How does a protein grip a surface where greasy and charged side chains sit side by side? Cell wall / vacuolar inhibitor of fructosidase 1, from Arabidopsis thaliana, poses this problem: its site mixes phenylalanine, valine and alanine with acids and lysines. Covering nonpolar groups is generally favorable, while burying a charge without a partner is costly.

Target sequence: SIIEPTCKETPDFNLCVSLLNSDPRGSSADTSGLALILIDKIKGLATKTLNEINGLYKKRPELKRALDECSRRYKTILNADVPEAIEAISKGVPKFGEDGVIDAGVEASVCQGGFNGSSPLTSLTKSMQKISNVTRAIFYSNSIVKEEACGSSWPSLALNIDSKACVVSLQNIQFNRGRTCW

Starting minibinder, 93 residues: MVIEEEDFKLNVGLDVAITKNEDGSVTVAMKVAHRVTFPDGDEKIPFSIIIHIIPPSDDPEEIKRGIEEAIKKSEEEAEILTEEFLEEVRREL

A model of the two together, with the target as the first chain:
């Protein structure tokens, strides 16, 4: 299996090995397969955390605002970040997979930050952050494109193509159906 | 992009990732996010990824032109995907 050499490239070797060994698919998986196992762990942890959040409304009604924020964040993990990472692996575009996994960790961090120092979810949010960091490293380390060139706009990107480094530009293009769009 | 219909609102997000591969080819990937919000507040965000690969070349201007063409084609494909998605959402309502 490639679990140990893959996990050596992550920031938490012991967590990585423990998570991947807990799944029977791990012993025969390639790098993409290991990433999918970890994404399944992210999905399961997010589901568990949402169930905990839902139970806390009754037990801790004074925390409603923070719990609402956490609920929104963890729904984003399940409805956007995880599907994005899975689709990116399917299409062979590791940068978008890395983005989805990074975003899952950020969602957990935002959830944690809403509690003003004392959080009933600390163990769960820290676990999410840790798993996300391990998973991100796997996208980075083996058979997955590791580098992005520093870029800015389309013209700058074109000028930097000669280097080995790739350039990543993010755009959000708006157009309006039935008005002045396109 | 924001499209408002009687029964839903659609926001379309486009992100581009460009990677120079070890064999000298260049991958241009566009992520198309279709964020749909319904009147009851329910929200879904399906993703599509469009990929174009530019062959290796010793001429940097050839690569630059290829990237520009791939982005333009991807934007056209994203428009088609968006129209198909809108029809699908309308049929399900």

All structures and binding outcomes here are computer predictions, not measurements. Each design adds substitutions to the best design so far and is compared with it.

Does T19S+F47V damage binding to the target?

Prediction: It doesn't; binding improves slightly, and both substitutions carry forward. Binder Phe47 lies against target Ala80 and Glu84, while the smaller Val47 keeps only Glu84. Binder Ser19 picks up target Ala165, and as the binder shifts, its Lys31 gains a salt bridge to target Asp99. That charge pair may help, but neither substitution can be credited alone.

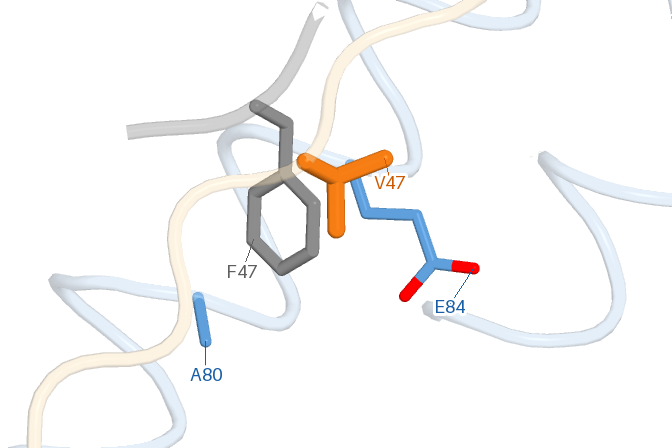
F47V beside target Ala80 and Glu84, with the old side chain gray, the new one orange and target residues blue. Each close-up shows one of several predicted models, with close polar atoms joined by dashes; the text counts only contacts that most of the models share.

Is K20F bad news for binding?

Prediction: No, it's neutral news, and Lys20 stays. Binder Lys20 only grazes the target stretch from Ile161 to Lys164. Phe20 finds nonpolar company in target Ala149, Trp154, Leu157 and Leu159, but the binder moves and its Val16 loses a backbone hydrogen bond to target Val168. Gains and losses may cancel.

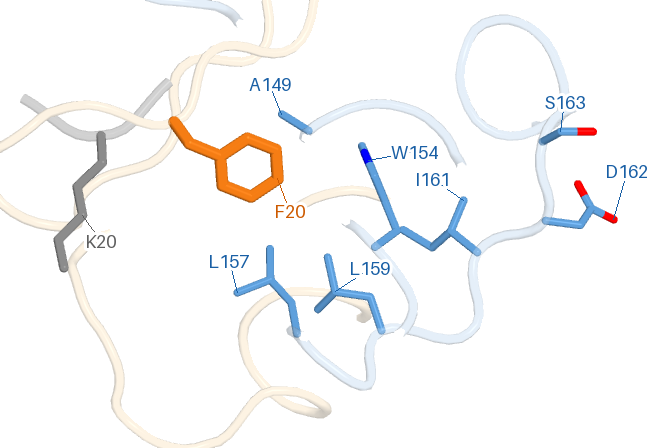
K20F with target residues including Ala149, Trp154, Leu157 and Leu159.

In your view, does D42Y+T82F make the binder stick better?

Prediction: No, it makes binding worse, and the pair is dropped. On the binder's helix, Phe82 keeps threonine's contact with target Phe175 and adds Trp182, while position 42 makes no lasting contact. Binder Leu14 loses target Trp182, and binder Lys31 stops resting against target Glu84, so the added aromatic contact may come at others' expense.

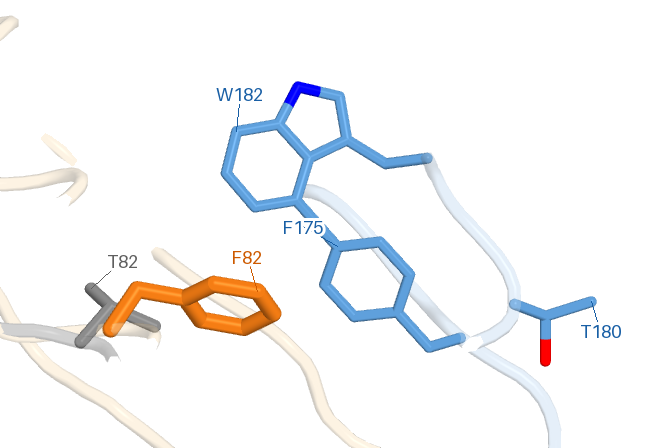
T82F with target Phe175, Thr180 and Trp182.

Is there any binding benefit from K9S+L14T+A17V+L86N?

Prediction: No benefit and no harm, so the set is not kept. Binder Val17 reaches target Val93 and Lys95 as well as Phe96, which alanine already touches. The smaller, polar Thr14 holds target Leu170 but gives up Trp182, possibly offsetting that gain. Binder positions 9 and 86 stay out of the interface.

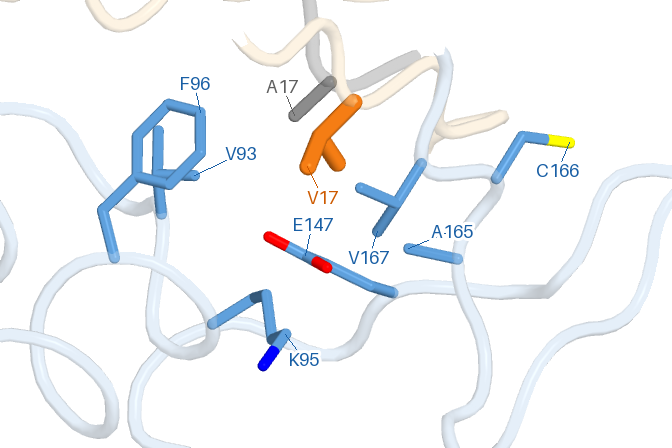
A17V near target Val93, Lys95 and Phe96, with the old binder overlaid on the new pose.

How does E6K+V16I+I49F+E68A stack up against the best design so far?

Prediction: Behind it, so it is set aside. Binder Ile49 nestles among target Glu87, Ala88, Lys91 and Phe96, with a backbone hydrogen bond to Lys91. Phe49 gains target Glu84 but loses Ala88 and Lys91, and the binder's salt bridge to target Asp99 disappears. The other substituted positions show no contact changes, which casts suspicion on the ring without isolating it.

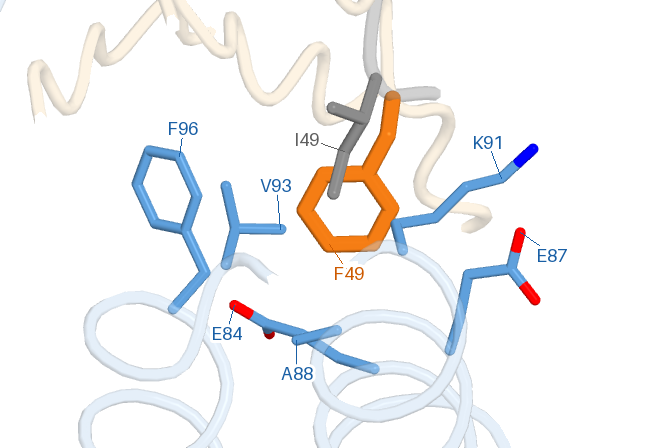
I49F among target Glu84, Glu87, Ala88, Lys91 and Phe96.

Does I49T on its own damage binding?

Prediction: It does; binding suffers, and Ile49 stays. Threonine branches like isoleucine but is shorter and polar. It hydrogen bonds to target Glu87, yet loses Ala88, Phe96 and the backbone bond to Lys91. The new polar contact apparently cannot replace isoleucine's coverage of this patch.

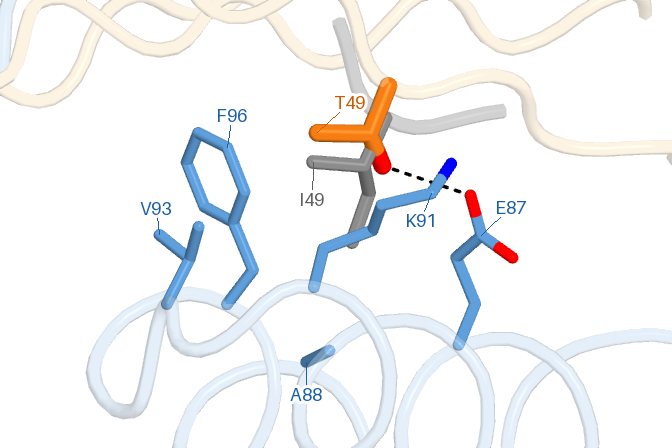
I49T among target Glu87, Ala88, Lys91 and Phe96.

Frankly, is K9E+L14D+I49F+G66N bad news for binding?

Prediction: Yes, binding suffers, and nothing is kept. Binder Phe49 again loses target Lys91. Binder Asp14 puts a charge beside nonpolar target Leu170 and loses Trp182, while positions 9 and 66 form no lasting contacts. Either the ring or the charge could be responsible.

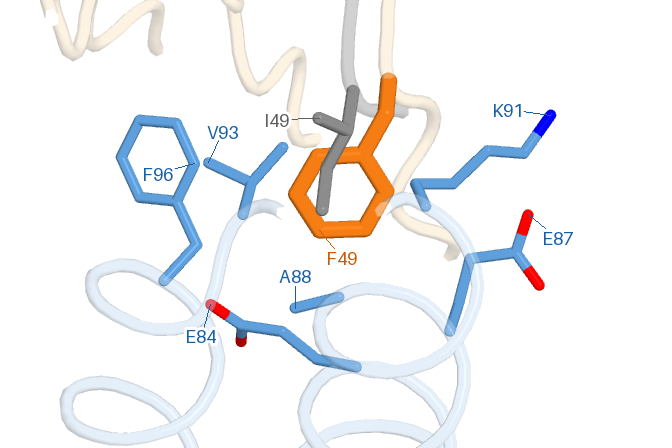
I49F with target Glu87, Ala88, Lys91, Val93 and Phe96.

Would you expect V16I+K31M+I63L+L86I to make the binder stick better?

Prediction: No, binding weakens, and the set is dropped. Binder Met31 lies against target Glu84 and Phe96 as lysine does, but being uncharged it cannot form the salt bridges to Glu84 and Asp99. Binder Ile16 keeps valine's contacts, while Leu63 and Ile86 gain target Trp154 and Phe175, respectively. The lost charge plausibly outweighs these additions, though it is not tested alone.

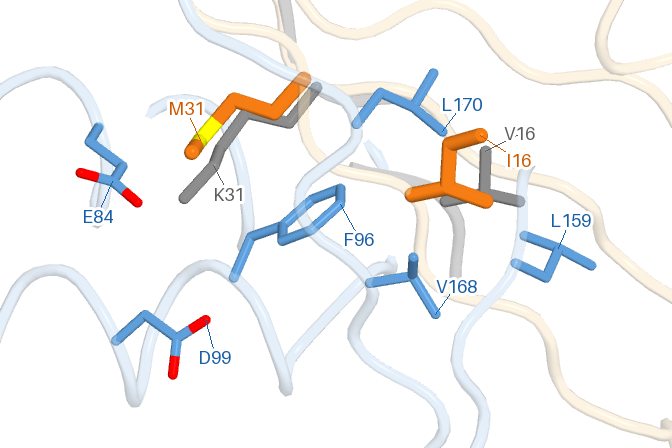
V16I+K31M with target Glu84, Phe96, Asp99, Val168 and Leu170.

Does D15S+D42E+I67L+A78S bring any benefit?

Prediction: None; it is a liability and is left behind. Binder Asp15 hydrogen bonds to target Ser169, whereas Ser15 touches target Phe96 instead. On the binder's helix, Leu67 gains target Ala158 and Ser78 loses a faint contact with target Trp182; position 42 remains uninvolved. The missing hydrogen bond may matter, as may binder Lys31 no longer lying against target Glu84.

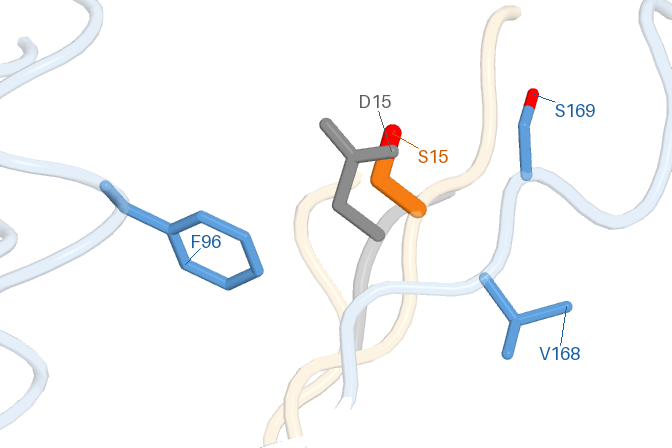
D15S with target Phe96, Val168 and Ser169.

How does V16Y compare with the best design so far?

Prediction: Roughly level, so Val16 stays. Binder Tyr16 keeps the backbone hydrogen bond to target Val168, while its side chain trades target Leu170 for Val168 and Phe175. A bond between backbones needs no particular side chain, which may explain the tolerance.

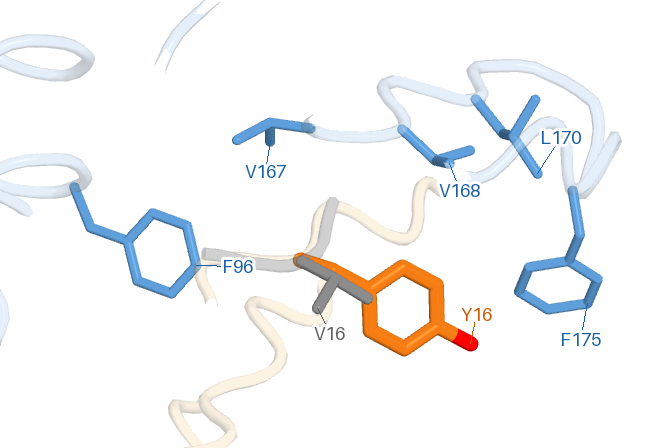
V16Y with target Val168, Leu170 and Phe175.

Does E79K harm binding?

Prediction: It doesn't; binding is stable, and the best design so far stands. Binder Glu79 both touches and hydrogen bonds to target Trp182, whereas Lys79 only touches it. Either that bond is worth little, or a new salt bridge from binder Glu6 to target Arg179 helps compensate.

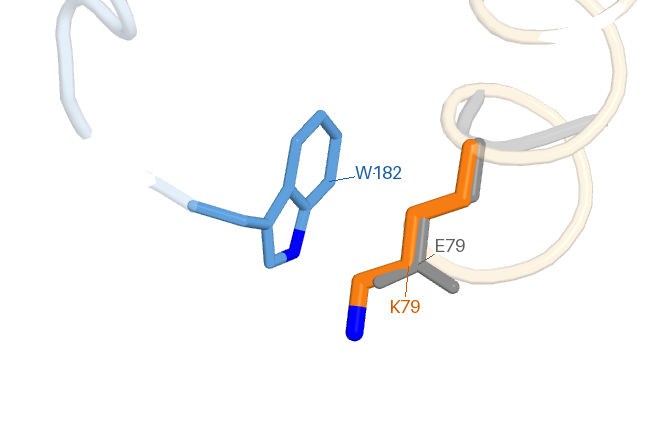
E79K beside target Trp182.

Is A29G bad news for binding?

Prediction: No, good news: binding rises, and Gly29 carries forward. Binder Ala29 rests on target Val93, while glycine merely brushes Val93 and Phe96. The binder resettles, bringing its Ile67 onto target Trp154. Removing a methyl group may allow a better overall fit, though the local contacts alone do not explain the gain.

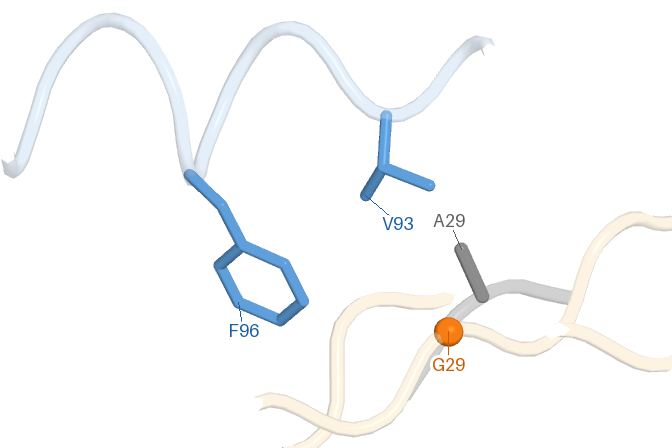
A29G beside target Val93 and Phe96.

What is your view: does A17V+K20R+I51V+K72R make the binder stick better?

Prediction: Yes, it improves binding, and all four carry forward. Binder Val17 adds target Lys95 to its Phe96 contact, and Val51 settles against target Lys91, which Ile51 only skims. Binder Arg20 grazes target Ser163 and Lys164, and position 72 stays out of contact. The valines may suit the hydrocarbon stems of the target lysines, but the credit belongs to the set.

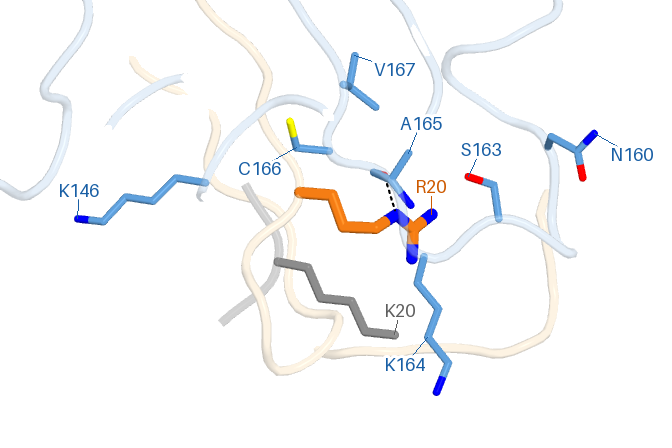
K20R with target residues including Ser163 and Lys164.

Is anything gained from L14R?

Prediction: No benefit, no harm, and Leu14 stays. Binder Leu14 now lies against target Ile173. In a shifted pose, Arg14 instead touches target Phe175, hydrogen bonds to Gln174 and pairs backbones with Leu170. This stretch of the target seems to offer comparable alternatives.

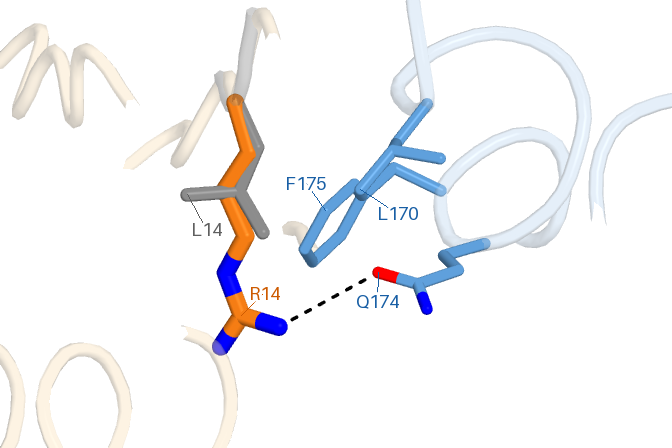
L14R near target Leu170, Gln174 and Phe175, with the old binder overlaid on the new pose.

Where does N11L+R20Y+T27Y+I49F stand against the best design so far?

Prediction: Far behind it, and it is discarded. Beforehand, binder Ile49 is well seated on the target helix, Arg20 and Thr27 skim target loops, and Asn11 has no lasting contact. Afterward the binder cannot be placed reliably, so no new contacts can explain the drop. Crowding by three added rings is only a guess.

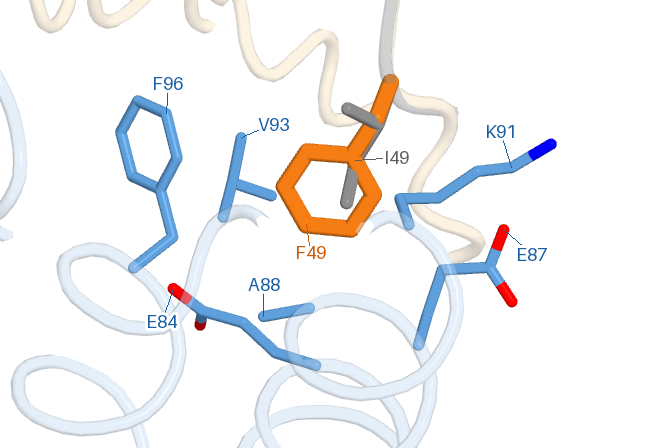
I49F near target Glu87, Ala88, Lys91 and Phe96, with the old binder overlaid on the new pose.

Does R20L+I49F damage binding?

Prediction: It doesn't; binding holds about steady, though the pair is not kept. Binder Phe49 loses the backbone hydrogen bonds to target Glu87 and Lys91, but this time touches all of isoleucine's neighbors plus Val93. Binder Leu20 gains target Ile161 and a backbone bond to Lys164. The ring may be tolerable when the patch stays covered, or Leu20 may compensate for it.

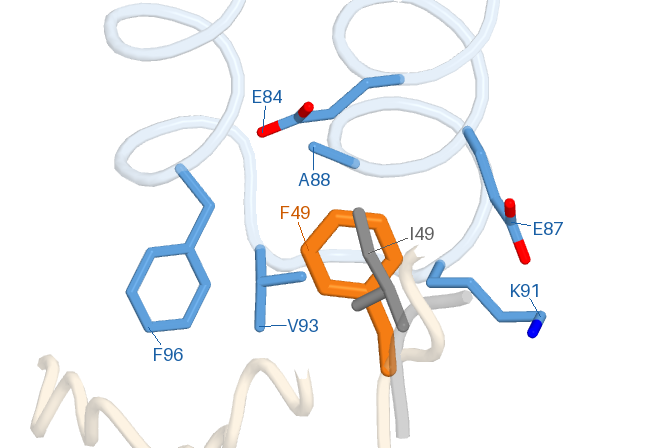
I49F among target Glu87, Ala88, Lys91, Val93 and Phe96.

Do you think N21Y makes the binder stick better?

Prediction: No, it makes binding worse, and Asn21 stays. Binder Asn21 has no lasting contact, while Tyr21 hydrogen bonds to the backbone of target Gly92. The binder shifts, and its Met1 leaves target Phe175 for Gln171, Asn172 and Ile173. These contacts do not clearly account for the loss.

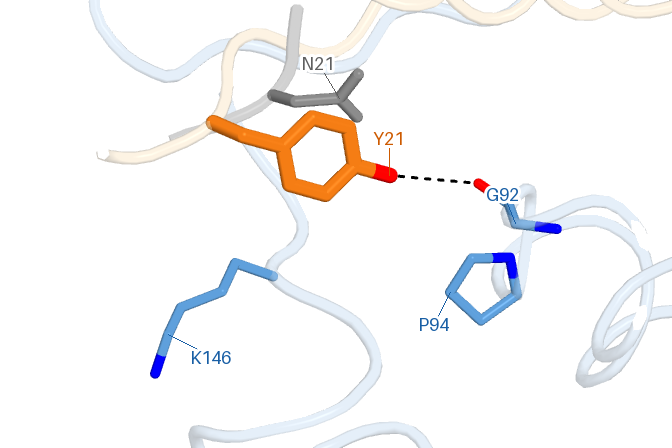
N21Y with target Gly92, Pro94 and Lys146.

The best design overall carries A17V+T19S+K20R+A29G+F47V+I51V+K72R. It is predicted to bind far better than the start, with moderate confidence in the modelled interface.

Final sequence: MVIEEEDFKLNVGLDVVISRNEDGSVTVGMKVAHRVTFPDGDEKIPVSIIVHIIPPSDDPEEIKRGIEEAIRKSEEEAEILTEEFLEEVRREL

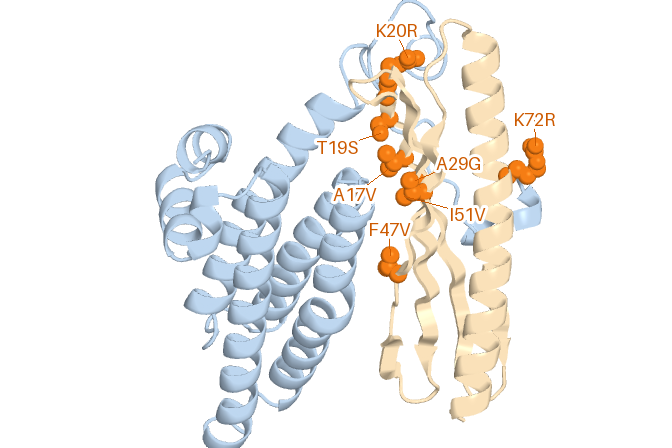
The final complex, with the target pale blue, the binder pale orange and side chains that differ from the start as orange spheres.

The predictions favor compact nonpolar side chains on the binder strands facing the target's helical surface. Binder Ile49 is central, covering target Glu87, Ala88, Lys91 and Phe96. Around it, binder Val17 meets target Lys95 and Phe96, Val47 meets target Glu84, and Val51 meets target Lys91, although these valines all arrive alongside other substitutions. Glycine is favored over alanine at binder position 29. Binder Lys31 offers both a hydrocarbon stem for target Phe96 and a positive tip for target Glu84 and Asp99. Binder Met1 and Leu14 add contacts with target Phe175 and Ile173, and position 14 also accepts arginine.

The predictions argue against threonine at binder position 49, tyrosine at 21 and, less directly, removing the charge at 31. Designs with phenylalanine at 49 at best break even. Added aromatic rings often make new contacts without improving predicted binding, so the favored approach is to cover the nonpolar patch with modest side chains and keep the neighboring target acids paired.